User: The target is a bacterial hemerythrin-like metal-binding protein.

Target sequence: MAIQWDQSLSVGIDEIDNQHKELFSRVNALLDACNQGKGKQVVGEIIDFLGDYVVTHFGAEERYMQQYGYPDYDAHKAMHDGFIDSFSELKKKFESEGPGIQLVLLTNRTVVDWLINHIGNTDKALGGFLKTKM

Starting nanobody, numbered sequentially along the chain: QVQLVETGGGLVQPGGSLRLSCTASGFTVSDNVMTWYRQAPGKQRELVAVIDDYNGWTNYTDSVRGRFTISRDNTKNMVYLQMNSLKPEDTAVYYCNVYGNDSWGQGTQVTVSS

The predicted pose of the binder on its target:
């Protein structure tokens, strides 16, 4: 299932919104490669490409939270760390089972649904806070 | 109006167990990120555990990982903290909260006597 960023997902901070759009683009690249029947090496490179950006993006949000003294920093970072662990498990399953329908299902449940929910709830709260400080 | 009431604290010996409860009103627990924090005398309040608002994924501060478990009961709109293998350094007032809320309940005192 392709995911699309729209204005309802905006957190009100341009840099964060643009990074969310890049995340969506990289998730869609993974789903597209699986649906096109791409091989294990190609899909693996796309998984790594997505994972690298997740770390970069979470790092950027966490730096904003630290810079402005965000009260919920610890809880927000703990959710980021939990997602990183879950993504690592997704990658391990891919390495053992290869690309296929199970990877698509796991990506939708582990990555797509989580990101939309996280952006719409916890990142929106962060964006609202940052707007009061910037 | 968001309200959070913590119960289940008490005096316990090292190695013992307690289960804390958090009754939530004014919002739905399953739709929100829920947390437990604690504050020991003379220290700042610190995060203990978090449960997310989607799949119920959890995370913990390192000092309690493997000993404490956060959970929720969506039918009762409650959050729990199961605390096992308690240590004197776990002595604190424990608070539950919902992400983004800047108000705190009374908390519940946990005392682990050495």

Model: All structures and outcomes here are computed predictions, and none comes from a laboratory measurement.

User: What does T35F/Y99S do to the nanobody?

Model: Thr35 in CDR1 only grazes the target's Ala75. Tyr99 in CDR3 hydrogen-bonds to the target's Tyr70, His76 and Thr122 backbone, and also packs against Asp72 and Met79. The modelled interface deteriorates sharply, leaving no reliable pose. Serine may leave a gap, or phenylalanine may crowd its neighbours.

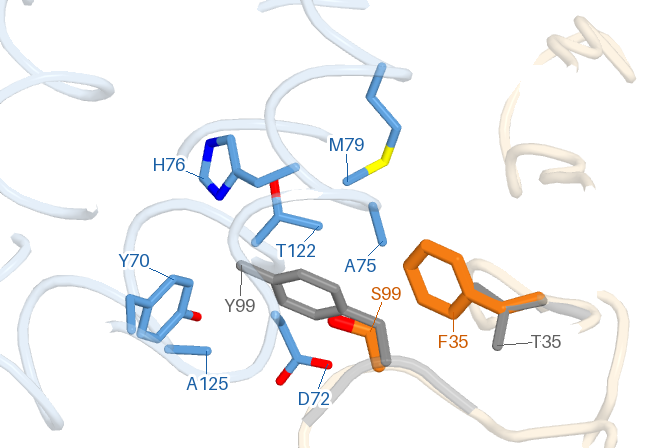
Y99S/T35F is overlaid on the earlier pose near Tyr70, Ala75 and His76, with old side chains gray, new ones orange and target residues blue. Dashes in these pictures mark polar contacts in a single prediction; only those that persist from model to model count as bonds in the text.

User: What about D53G/N59L?

Model: Both sit in CDR2. Asp53 hydrogen-bonds to the target's Asn117 and Asn121, while Asn59 rests on its Ala78 and bonds to that backbone. The predicted effect is strongly negative, and the binder cannot be placed with confidence. Neither new side chain can hydrogen-bond, which may explain it.

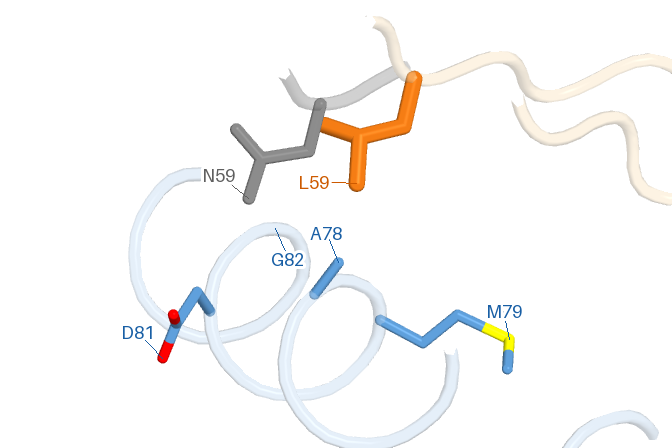
N59L is shown with the target's Ala78, Met79, Asp81 and Gly82.

User: And D52Q alone?

Model: Asp52 in CDR2 just brushes the target's Trp114. The modelled interface improves, making this the running best. Gln52 hydrogen-bonds to Trp114 and packs against the target's Met79. Longer and uncharged, it probably reaches this largely nonpolar patch more comfortably while still offering a polar tip.

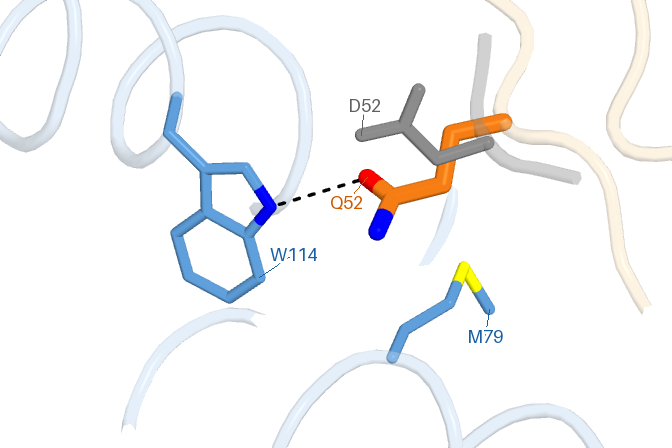
D52Q is shown beside the target's Met79 and Trp114.

User: What happens on adding N55L/Y99F?

Model: Asn55 in CDR2 hardly meets the target's Trp114, while Tyr99 keeps its hydrogen bonds to the target's Tyr70, His76 and Thr122. The predicted effect is negative by a wide margin. Leu55 touches the target's Arg109, and Phe99 retains most of the packing but none of those bonds. Burying the ring without its hydroxyl may strand polar groups, though Leu55 could also be responsible.

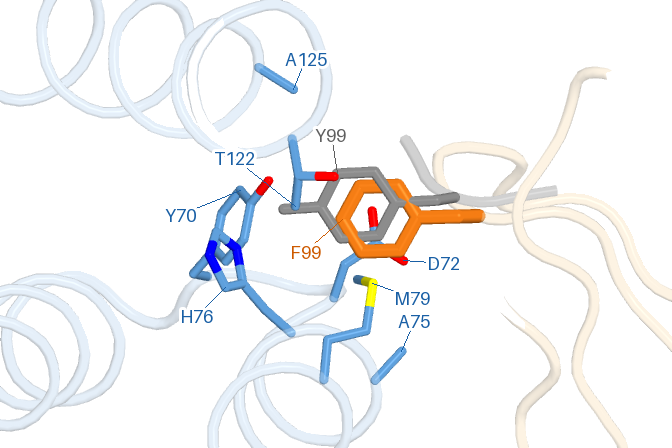
Y99F is shown among the target's Tyr70, Asp72, His76 and Thr122.

User: How does D53N/Y99I fare?

Model: Asp53 now hydrogen-bonds only to the target's Asn121, and Tyr99 is seated as before. The modelled interface improves, and both mutations join the running best. Asn53 packs against the target's Asn117 and Asn121 and forms backbone-mediated bonds with Asn117, while Ile99 rests on its Asp72 and Ala75. The binder's Asp31 backbone gains a bond to Asn121, and Gln52 shifts its bond to the backbone of the target's Trp114.

Tyrosine's hydrogen bonds are therefore dispensable in this combination. An amide that both donates and accepts may suit the target's asparagines, but neither mutation can claim the credit alone.

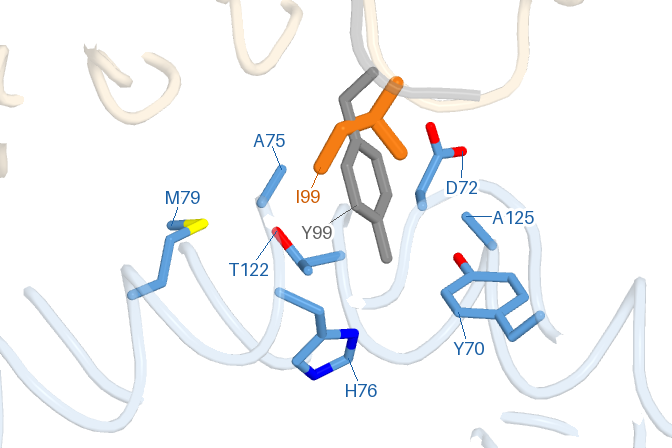
Y99I is shown with the target's Tyr70, Asp72, Ala75 and His76.

User: What does I99V do?

Model: Ile99 lies against the target's Asp72 and Ala75. With valine the modelled interface deteriorates, so isoleucine stays. Val99 keeps Asp72 but loses Ala75, suggesting that a side chain one carbon shorter fills this spot less well.

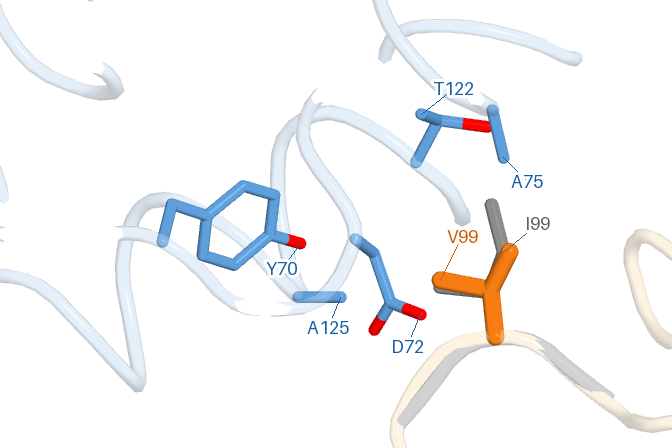
I99V is shown near the target's Asp72 and Ala75.

User: And Y54R/W57P?

Model: In CDR2, Tyr54 packs against the target's Asn117. Trp57 covers the target's Met79, Gly82 and Trp114 and hydrogen-bonds to Ser86. The predicted effect is positive, and the running best takes both.

Arg54 only skims Asn117, and Pro57 keeps just Trp114. Elsewhere, the binder's Val50 gains the target's Ala75, Asn59 regains Ala78, and Gln52 bonds to the Trp114 side chain again. A small, rigid proline may let neighbouring residues settle closer, though its effect cannot be separated from arginine's.

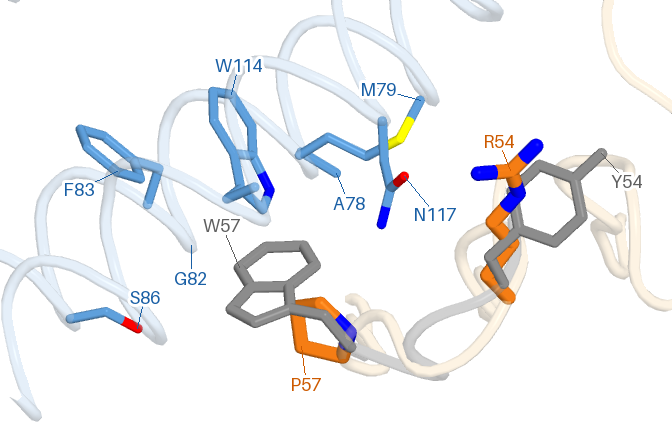
W57P/Y54R is shown with the target's Met79, Ser86, Trp114 and Asn117.

User: What comes of Q52V/R54P?

Model: Gln52 links the target's Met79 and Trp114, while Arg54 has only its faint contact with Asn117. The modelled interface deteriorates badly, and no dependable pose emerges. Valine lacks glutamine's reach and amide, and proline could distort the loop, so either may be at fault.

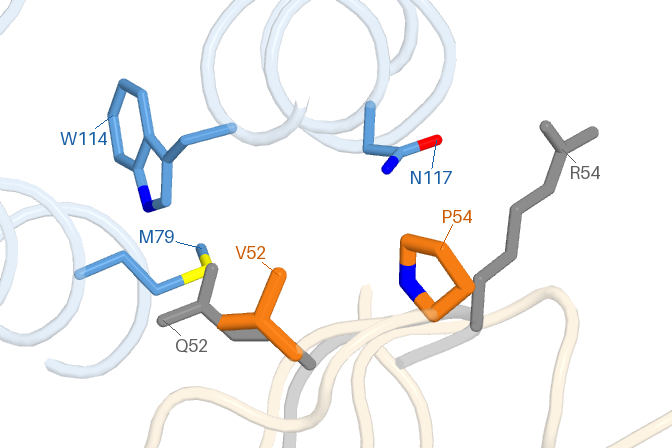
Q52V/R54P is shown near the target's Met79, Trp114 and Asn117.

User: What about Q52E/R54Y at the same positions?

Model: Again the starting point is Gln52 on the target's Met79 and Trp114, with Arg54 just reaching Asn117. The predicted effect is negative. Glu52 and Tyr54 keep those contacts, but the binder's Asn53 and Asn59 lose their bonds to the target's backbone. A negative charge may fit poorly at 52, as the earlier aspartate also suggests, though Tyr54 could contribute.

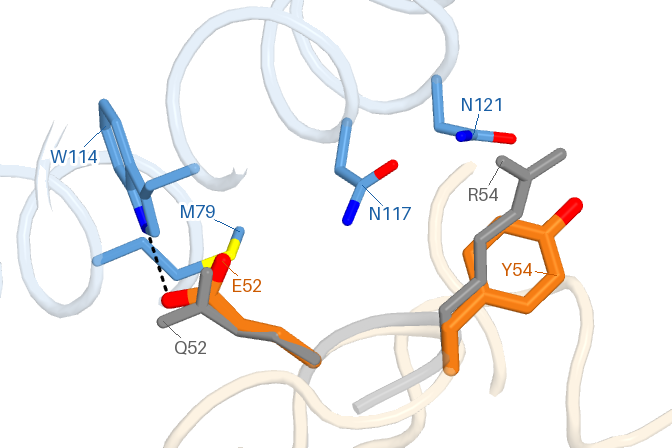
Q52E/R54Y is shown with the target's Met79, Trp114, Asn117 and Asn121.

User: How does P57Y/I99T compare with the running best?

Model: Pro57 sits on the target's Trp114, and Ile99 now touches only its Asp72. The modelled interface deteriorates. Tyr57 keeps Trp114 and bonds to the target's Arg109 backbone, and Thr99 keeps Asp72. However, the binder's Leu47 and Val50 both leave the target's Ala75, and Gln52 returns to the Trp114 backbone. A bulky ring at 57 may shift the binder, or threonine may be too small at 99.

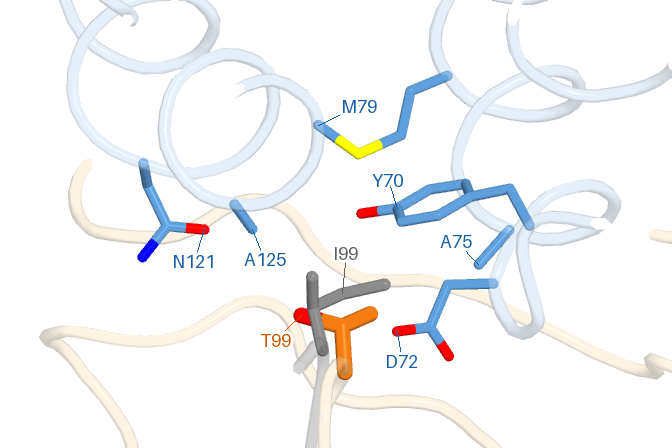
I99T is shown near the target's Tyr70, Asp72 and Ala75.

User: And R54S/N59Y?

Model: Arg54 grazes the target's Asn117, while Asn59 bonds to its Ala78 backbone and packs against Ala78 and Met79. Here the predicted effect is negative. Ser54 stays marginal. Tyr59 keeps the packing, adds the target's Gly82 and bonds to Trp114, but gives up the backbone bond. That bond may be worth more than the new contacts, or losing arginine may carry the cost.

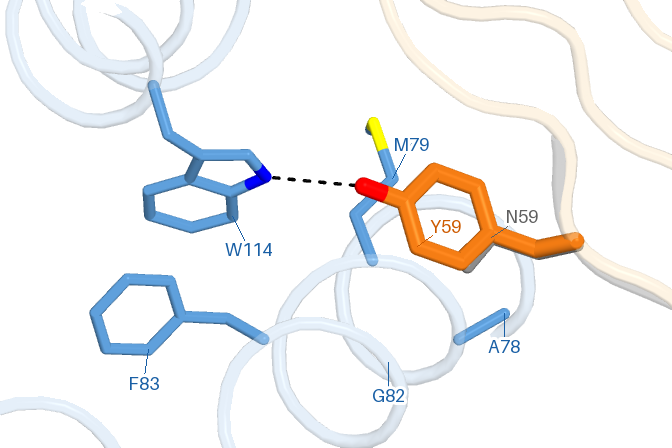
N59Y is shown with the target's Ala78, Met79, Gly82 and Trp114.

User: What does R54H/I99L change?

Model: It replaces Arg54, at the fringe of the target's Asn117, and Ile99, on its Asp72. The modelled interface is essentially unchanged, so the running best stands. His54 packs against Asn117, and Leu99 touches Asp72 plus the target's Thr122. Leucine matches isoleucine in size and hydrophobicity, which probably makes it an acceptable substitute.

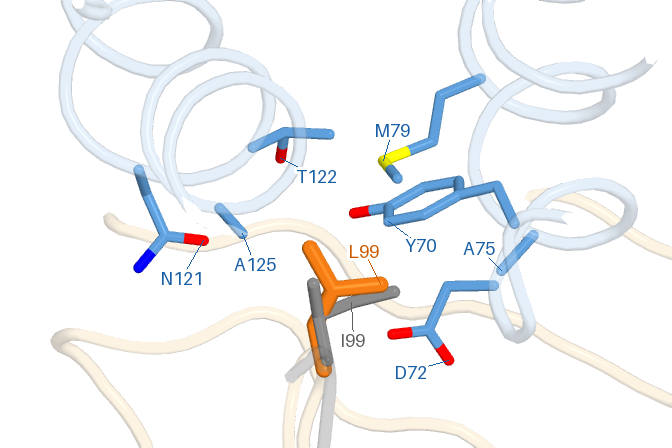
I99L is shown near the target's Asp72, Ala75 and Thr122.

User: What about Q52M by itself?

Model: Gln52 packs against the target's Met79 and hydrogen-bonds to its Trp114. The predicted effect of the swap is negative. Met52 packs against both and also the target's His118, but the bond is gone, and the binder's Val50 and Asn59 lose Ala75 and Met79 respectively. Since methionine has similar reach, glutamine's amide appears to matter.

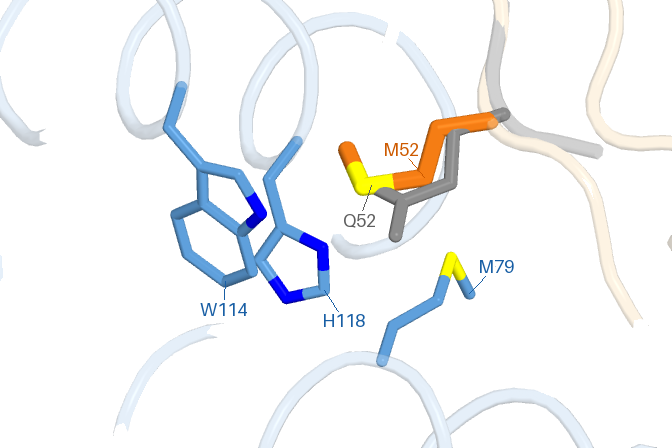
Q52M is shown with the target's Met79, Trp114 and His118.

User: How does V33I/N53T turn out?

Model: Val33 in CDR1 rests on the target's Met79, while Asn53 bonds to its Asn117 backbone and packs against Asn121. The modelled interface deteriorates severely. Ile33 adds the target's Thr122, and Thr53 still bonds to Asn117 and touches Asn121. Yet the binder's Asp31 and Gln52 lose their hydrogen bonds, and Val50 leaves the target's Ala75. Extra bulk at 33 or branching at 53 may push the surfaces out of register.

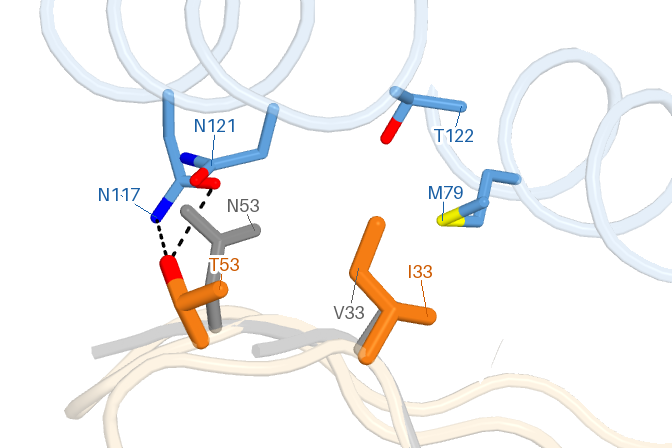
N53T/V33I is shown with the target's Met79, Asn117, Asn121 and Thr122.

User: And Q52M/R54S?

Model: Gln52 holds the target's Met79 and Trp114, and Arg54 lightly meets its Asn117. The predicted effect is strongly negative. The contacts change just as with Q52M alone, and Ser54 remains peripheral. The larger drop suggests that serine adds a cost of its own, which the contacts do not explain.

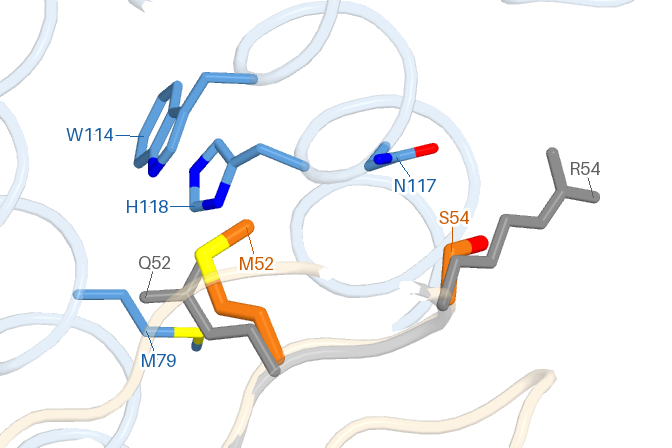
Q52M/R54S is shown near the target's Met79, Trp114, Asn117 and His118.

User: Which design is best overall?

Model: The one from step seven, carrying D52Q/D53N/Y54R/W57P/Y99I. Its modelled interface improves greatly on the start and is predicted with confidence.

Its sequence is: QVQLVETGGGLVQPGGSLRLSCTASGFTVSDNVMTWYRQAPGKQRELVAVIQNRNGPTNYTDSVRGRFTISRDNTKNMVYLQMNSLKPEDTAVYYCNVIGNDSWGQGTQVTVSS

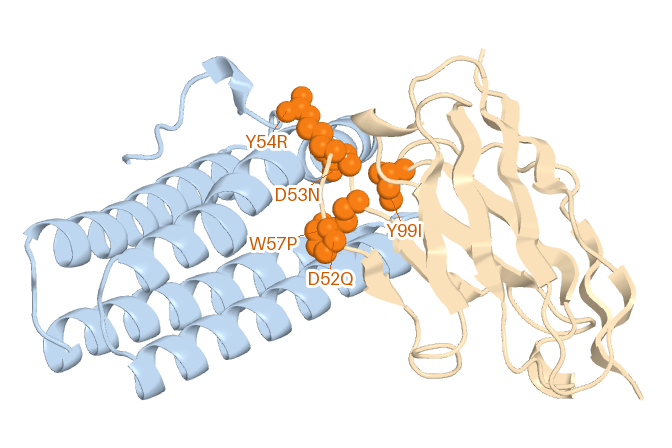
The final complex is shown with the target pale blue, the binder pale orange and side chains that differ from the start as orange spheres.

User: What does this target want from a binder?

Model: The predictions favor compact nonpolar packing, with the binder's Val33, Leu47 and Val50 covering the target's Ala75 and Met79, and neutral amides nearby. Glutamine at binder position 52 has the clearest support, reaching the target's Met79 while bonding to Trp114. Asparagines at 53 and 59 bond to the target's backbone at Asn117 and Ala78, although their evidence comes from paired mutations.

Binder position 99 favors isoleucine, or probably leucine, against the target's Asp72, which also bonds to the backbone of the binder's Gly100. Proline at 57, on the target's Trp114, is favored together with arginine at 54, where histidine also seems tolerated.

The predictions argue against shortening 99 to valine and against an acidic or purely nonpolar side chain at 52. Less certainly, they disfavor serine at 54 and added bulk at 33, 35, 57 or 59. Extra contacts repeatedly fail to compensate when the existing hydrogen bonds and packing around them are disturbed.